# Reviewing a minibinder for a Campylobacter DNA repair protein

The binder covers a largely hydrophobic surface of a Campylobacter DNA repair protein, formed by helices and bordered by loops and charged side chains. The 92-residue minibinder initially meets it through its second and third helices. All structures and binding effects here are computed, not measured.

Target sequence, possibly a single domain: MNLKDFLQNNSLKTKEIKVDGIDEKITIKQLSMLEQYELMKNHKIEFKKDSDDTNEINIEAISNNSNFRTEVVLKGLVEPRLSKKEITQLNQTALAVISKIADEILTFSVEVPKQESKGD

Starting binder: GEEEEELEEFARFLRRLARRDLRVLRRFARRRKLSEEEQEEVERMFFFLQRQAFRVARRRFRRGEDRRSIARRFWRLLRGFIAVVEEILEEQ

Computed backbone of the complex, before any changes:
């Protein structure tokens, strides 16, 4: 594998996804580890331990931080583009969809690509 | 069934890898004399990433992907986070 292929294989990726209630596919991208670190640092992410030394994380408590999820979408949604102002003007039904998109971006951001060579 | 038992064994292995990385993070935090609040913050971030990584790993396992490949990617993700923390805190 040459250097160019290596860098392309290990760059942040985009993909199209389908979200319930939306007819058209949307495009999301992976967040870098630095972007994820900064987002988590800028927002108080709370979780609840189930036991003293168990590392089980209550994902629902973390996922319910609406400001964090909004910033995830602002950085990770490629198409359609949304502004922060547009998101803050949405009703609860639309904000639930935004939250689902944030979850998809976060999951996508921790997916490491398979080692493939391909002729693009 | 046997498939769920194998997944649980694999999950335990991944948790051991994550626990080793957590010890590295904690040792680093102690050496840099992070406040209790700062250390809790970076640990919360580590646990959040670990949970997301577990979701991905479990999904890949059920798709039949190779266990070593899954574990390598899981481990690289968590080590990558630690490297980011180290870099940011060393750039004073």
């Amino acid at each position: 594998m040459n250097l160019k292929d290596f860098l392309q294989n290990n760059s942040l990726k985009t993909k199209e996804i389908k979200v319930d209630g939306i007819d058209e596919k949307i495009t999301i991208k992976q967040l870098s580890m630095l972007e994820q670190y900064e987002l988590m640092k800028n927002h108080k992410i709370e979780f609840k331990k189930d036991s003293d030394d168990t590392n089980e994380i209550n994902i629902e408590a973390i996922s319910n931080n609406s400001n964090f999820r909004t910033e995830v979408v602002l950085k990770g949604l490629v198409e359609p583009r949304l502004s922060k102002k547009e998101i803050t003007q949405l009703n609860q039904t639309a904000l639930a969809v935004i939250s689902k998109i944030a979850d998809e971006i976060l999951t996508f951001s921790v997916e490491v690509p398979k080692q493939e060579s391909k002729g693009d | 069934g046997e498939e769920e038992e194998e997944l649980e064994e694999f999950a335990r292995f991944l948790r051991r890898l994550a626990r080793r990385d957590l010890r590295v993070l904690r040792r680093f935090a102690r050496r840099r004399k992070l406040s209790e609040e700062e250390q809790e913050e970076v640990e919360r971030m580590f646990f959040f990433l670990q949970r997301q990584a577990f979701r991905v790993a479990r999904r890949r396992f059920r798709r039949g992907e190779d266990r070593r490949s899954i574990a390598r990617r899981f481990w690289r993700l968590l080590r990558g986070f630690i490297a980011v923390v180290e870099e940011i805190l060393e750039e004073q």

Each trial modifies the parent sequence, the best design up to that point. Substitutions are always in the binder.

## Trial 1: R to Q at position 73

Glutamine here, in helix 3, is expected to enhance affinity. The arginine hydrogen-bonds to the backbone of target V112 and packs against V112 and K114; glutamine keeps only the V112 packing. Removing a positive charge beside the target's lysine may outweigh the lost contacts. Q73 joins the parent sequence.

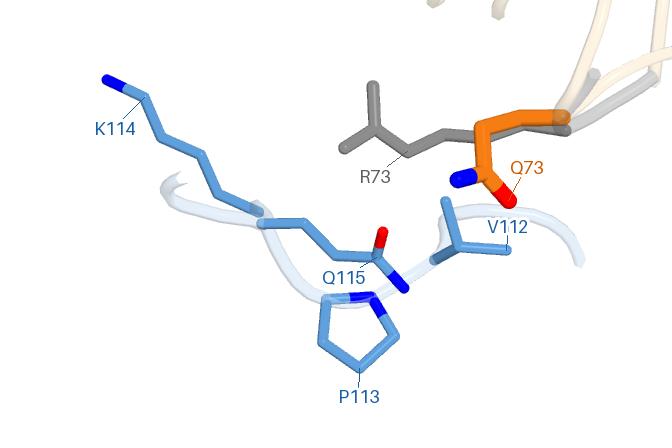
R to Q at position 73 near target V112 and K114, with the old side chain gray, the new one orange and target residues blue. In every panel, a dashed line is a polar contact in that particular model; the text goes by what most predictions agree on, which may be fewer bonds.

## Trial 2: R to Y at position 68

Tyrosine leaves predicted binding essentially unchanged. Neither side chain at this helix 3 position makes lasting contact with the target, and R68 stays.

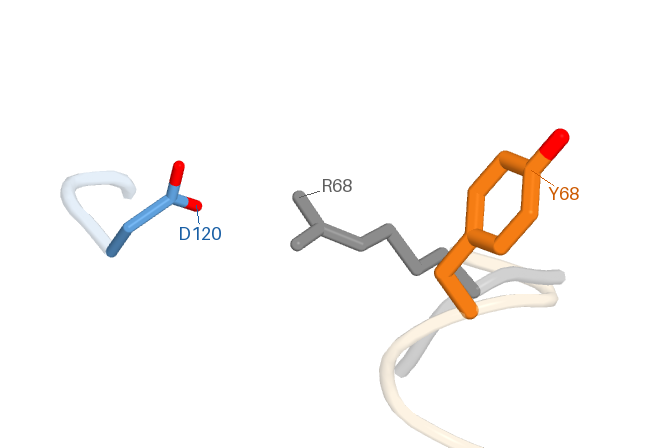
R to Y at position 68, with target D120.

## Trial 3: R to N at position 55

With asparagine in helix 2, the design is predicted to bind worse. The arginine only grazes target D103 and T107, and asparagine loses even that. Binder E65 gains a salt bridge to target K114, while binder V84 leaves target Y37. Arginine's reach and charge may suit the acidic D103, so it is retained.

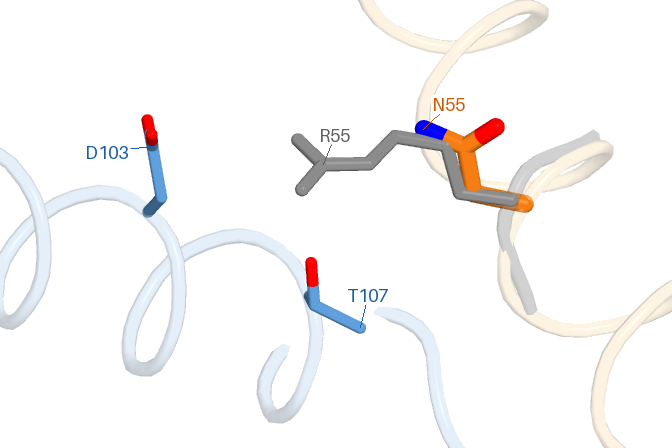
R to N at position 55, with target D103 and T107.

## Trial 4: Q to L at position 52, V to A at position 56

These helix 2 substitutions make little predicted difference. Leucine gives up a hydrogen bond to target T107 and adds I59 and L106 to its V110 packing, while alanine loses target V110 but keeps E111. The binder also shifts. Gains and losses may cancel, and neither substitution is kept.

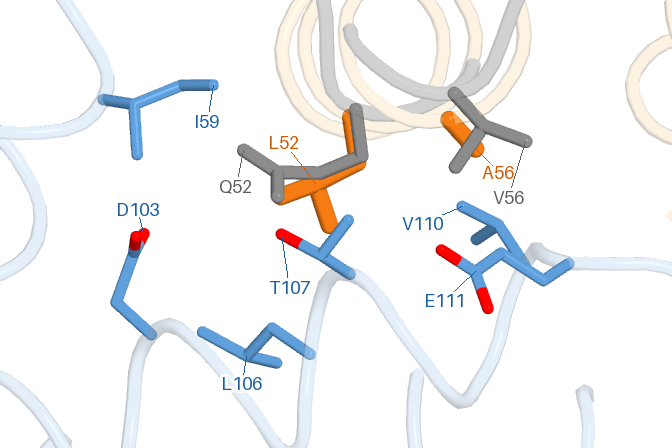
Q to L at position 52 and V to A at position 56, with target I59, L106, T107, V110 and E111.

## Trial 5: E to Q at position 41, V to Y at position 56

This helix 2 pair is less likely to bind, by the model, and is dropped. Q41 hydrogen-bonds to the backbone of target K41, which glutamate only brushes. Y56 touches target V110 and E111 as valine does, but binder Q52 loses T107 and V110, and binder F47 loses I57. Crowding by the ring is plausible, though either substitution could be responsible.

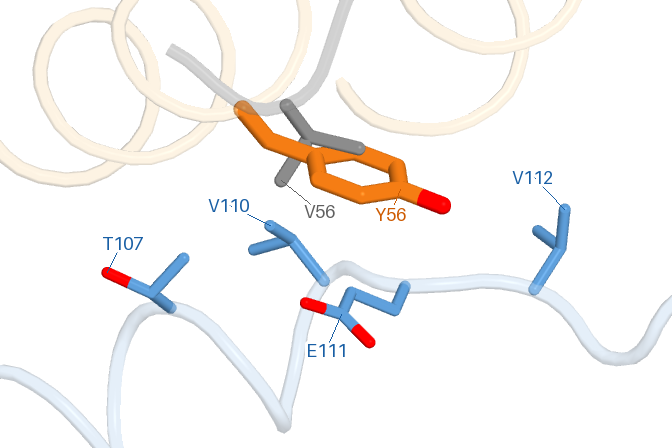
V to Y at position 56, with target T107, V110 and E111.

## Trial 6: E to Y at position 41, R to Y at position 59

Two tyrosines in helix 2 bring a large predicted loss. In the parent sequence, E41 lies beside target K41 and R59 forms a salt bridge with target E111. Tyrosine supplies neither complementary charge, but the variant cannot be placed reliably, so the cause is uncertain. Both are discarded.

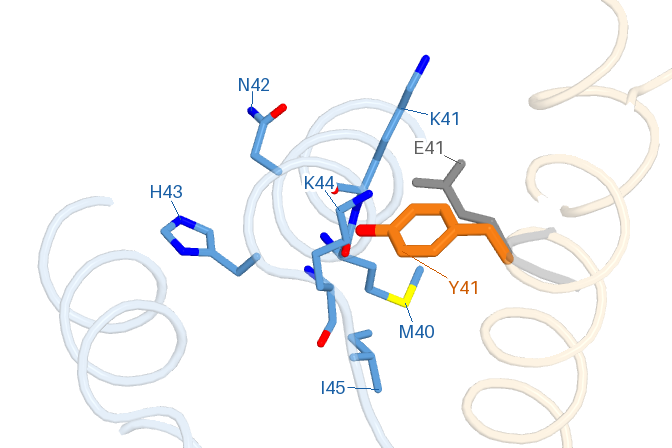
E to Y at position 41, laid onto the parent's pose, with target M40, K41 and I45.

## Trial 7: Q to Y at position 52, I to V at position 88

The variant is predicted to bind better. In helix 2, Y52 replaces glutamine's hydrogen bond to target T107 with one to D103, and packs against D103, L106, T107 and V110. In helix 3, V88 keeps target Y37 but releases L34, which binder V84 picks up. The ring's broader coverage may help, but the effects are not separated. Both carry forward.

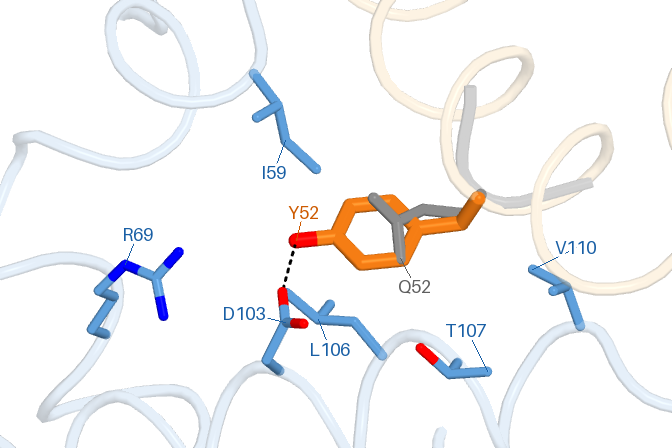
Q to Y at position 52, with target D103, L106, T107 and V110.

## Trial 8: Q to L at position 73

Leucine is expected to reduce affinity sharply. Glutamine rests against target V112, whereas the variant has no dependable binding pose. Despite the neighboring valine, this site may need a polar group facing the target's loop backbone. Q73 remains.

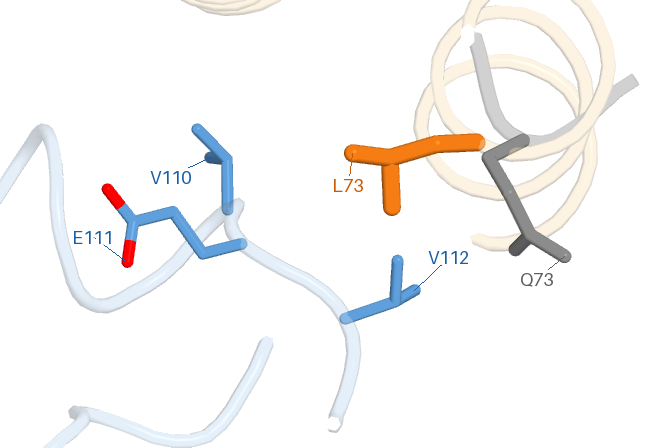
Q to L at position 73, laid onto the parent's pose, with target V110, E111 and V112.

## Trial 9: L to I at position 49

Isoleucine makes the design far less likely to bind, by the model. The helix 2 leucine packs against target M33, and no reliable complex emerges without it. The two residues are equally large, so branching next to the backbone may disturb the fit or the helix. L49 stays.

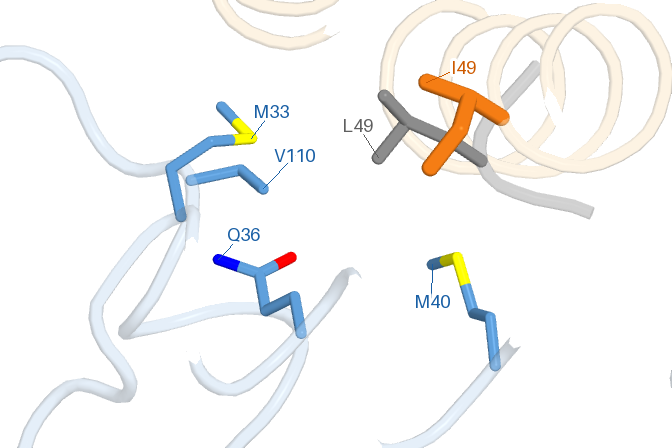
L to I at position 49, with target M33, Q36, M40 and V110.

## Trial 10: L to Y at position 77

A predicted gain follows from tyrosine in helix 3. It preserves leucine's packing on target M33 and V110 and adds a hydrogen bond to Q36, suggesting that a polar-tipped ring suits this hydrophobic edge. Elsewhere, binder R59 pairs with target E104 and binder Q73 bonds to the V110 backbone, while the R55 salt bridge to target D103 is lost. Y77 enters the parent sequence.

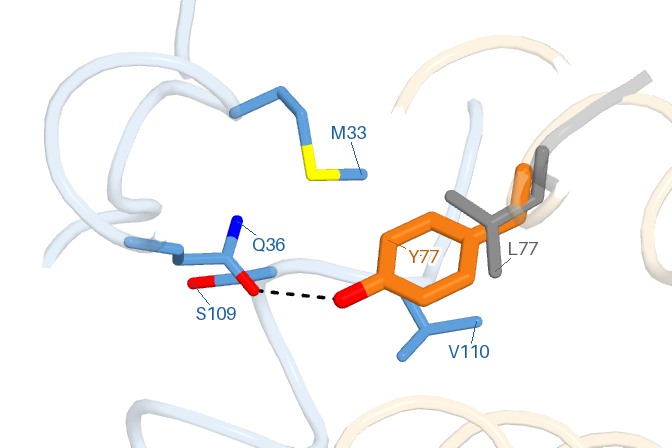
L to Y at position 77, with target M33, Q36 and V110.

## Trial 11: E to Q at position 65

Predicted affinity holds level with glutamine in this binder loop. The salt bridge to target K114 disappears, so that pairing seems dispensable. The parent sequence keeps E65.

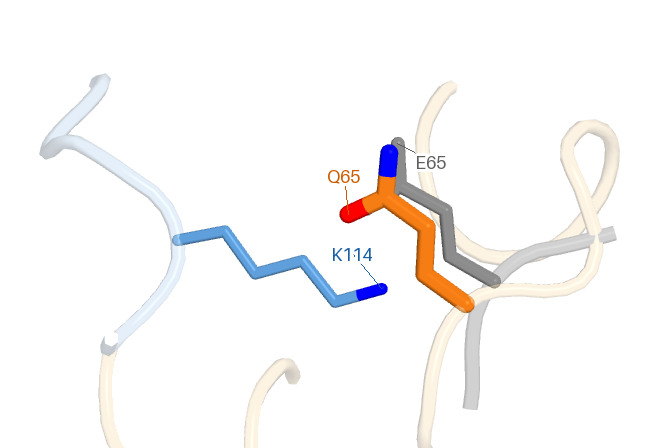
E to Q at position 65, with target K114.

## Trial 12: R to N at position 51, Q to D at position 73

The model finds this pair about as likely to bind. In helix 2, N51 trades a salt bridge with target E60 for an I57 backbone hydrogen bond and I59 packing. D73 loses the bond to target V110 but still touches V112, consistent with a preference for modestly sized polar residues there. Neither is adopted.

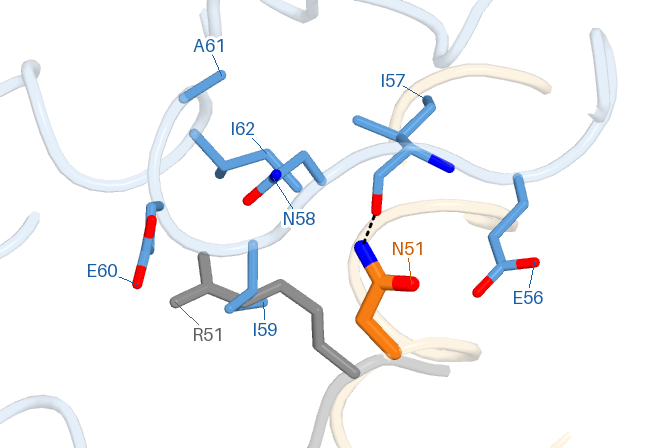
R to N at position 51, with target I57, I59 and E60.

## Trial 13: F to Y at position 47, V to A at position 88

No appreciable change in binding is predicted. The helix 2 ring switches from target I59 to the target's own F47, and A88 still reaches target Y37. Both sites keep a packing partner, which may explain the tolerance. The parent sequence stands.

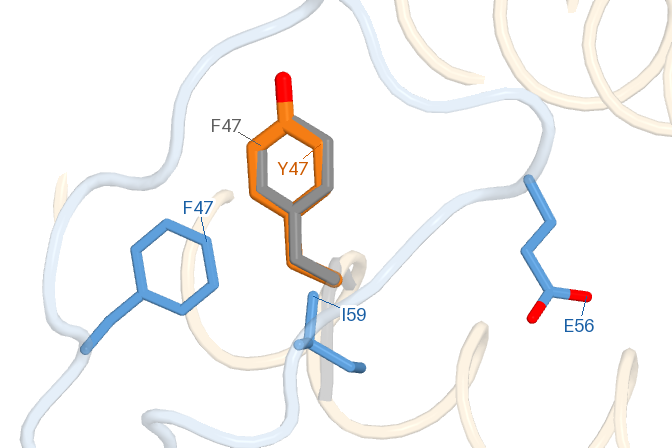
F to Y at binder position 47, with target F47 and I59.

## Trial 14: R to Q at position 44, A to V at position 53

Together these helix 2 substitutions are expected to reduce affinity. Q44 still packs on target F47 but loses arginine's hydrogen bond to the I45 backbone. V53 presses on target V110, which alanine scarcely reaches. The binder shifts, taking L49 off target M33 and V56 off T107 and V110. The lost bond or the added bulk could be responsible, and neither substitution is kept.

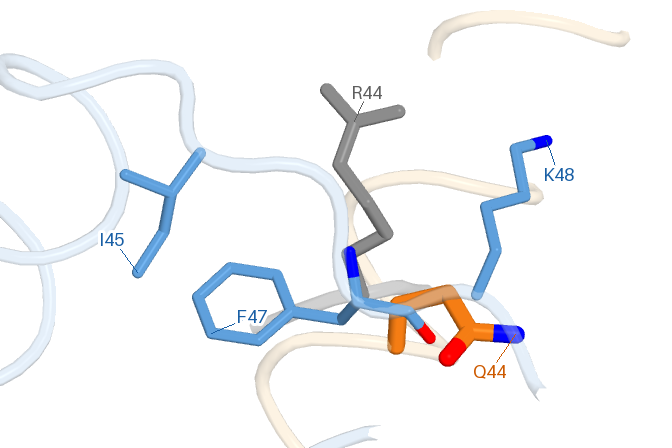
R to Q at position 44, with target I45 and F47.

## Trial 15: E to R at position 3

Reversing this charge is predicted to be neutral. Neither residue in the binder's N-terminal loop engages the target, and E3 stays.

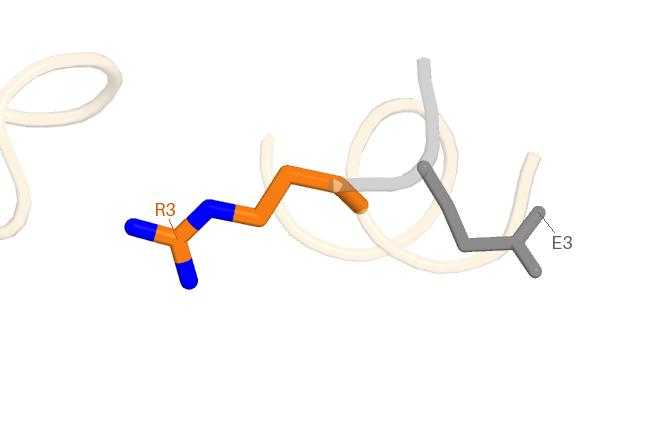
E to R at position 3, with no target residue close enough to draw.

## Trial 16: Q to E at position 50

Glutamate yields neither a predicted gain nor a loss. The helix 2 glutamine only skims target I57, so losing that contact probably costs little. Q50 remains.

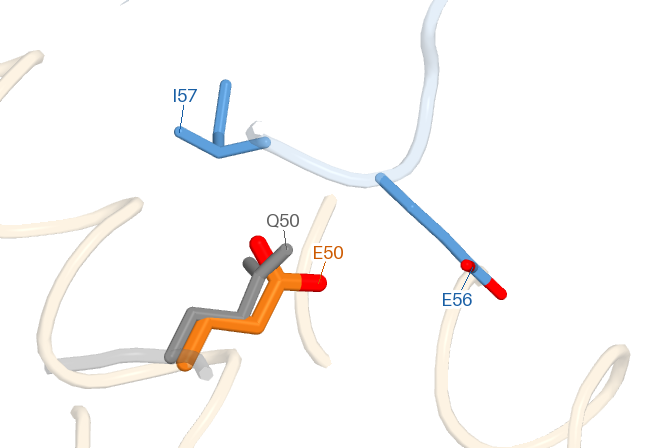
Q to E at position 50, with target E56 and I57.

## Trial 17: Y to L at position 52

With leucine, the design is predicted to bind about as well. It loses the hydrogen bond to target D103 but packs against L106, T107 and V110. Hydrophobic coverage therefore appears sufficient, and the hydroxyl is a doubtful explanation for trial 7. Y52 is retained.

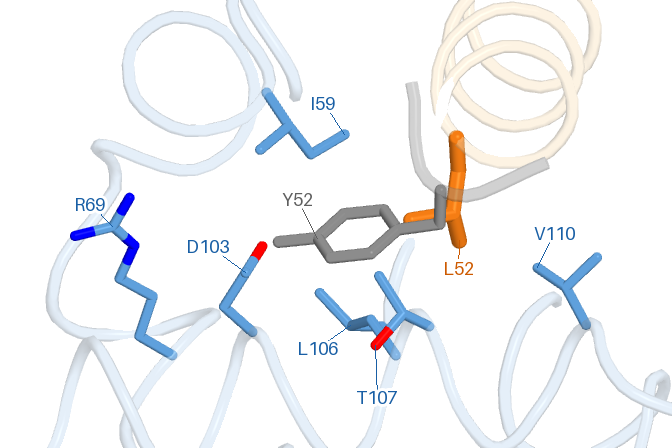
Y to L at position 52, with target D103, L106, T107 and V110.

## Trial 18: R to Q at position 15

Expected affinity barely moves with glutamine in helix 1. Arginine's packing on target I57 gives way to glancing contact with T54 and N55, suggesting a peripheral role. R15 stays.

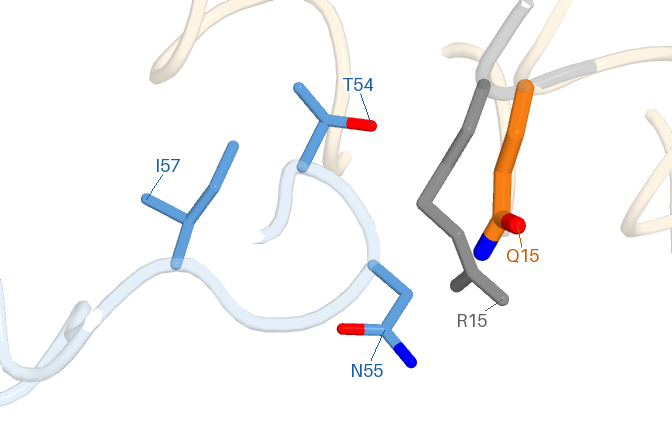
R to Q at position 15, with target T54, N55 and I57.

## The resulting design

The best design comes from trial 10 and carries Y52, Q73, Y77 and V88. It has a confidently modelled interface and is predicted to bind far better than the starting binder.

Final binder: GEEEEELEEFARFLRRLARRDLRVLRRFARRRKLSEEEQEEVERMFFFLQRYAFRVARRRFRRGEDRRSIARQFWRYLRGFIAVVEEVLEEQ

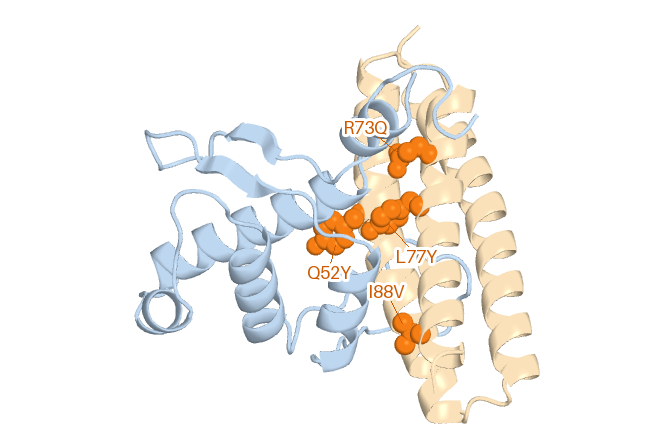
The final complex, with the target pale blue, the binder pale orange and side chains that differ from the start as orange spheres.

## What this target wants from a binder

The predictions favor a hydrophobic core over target M33, L34, Y37, M40 and L106. Binder M45, F48, L49, F81, V84, V85 and V88 supply it, though most are not varied here. Leucine is strongly preferred to isoleucine at 49. Position 52 takes tyrosine or leucine against target L106 and T107, and 77 favors tyrosine, which combines packing with a bond to target Q36.

At the rim, the predictions favor glutamine at 73, beside target V112, and arginine at 55, near target D103 and T107. Leucine at 73 and asparagine at 55 are best avoided. Paired trials more tentatively support keeping binder E41, R44 and R59 for their polar partners and avoiding added bulk at 53 and 56. Positions 3, 15, 50, 65 and 68 tolerate the substitutions tried, with no predicted gain.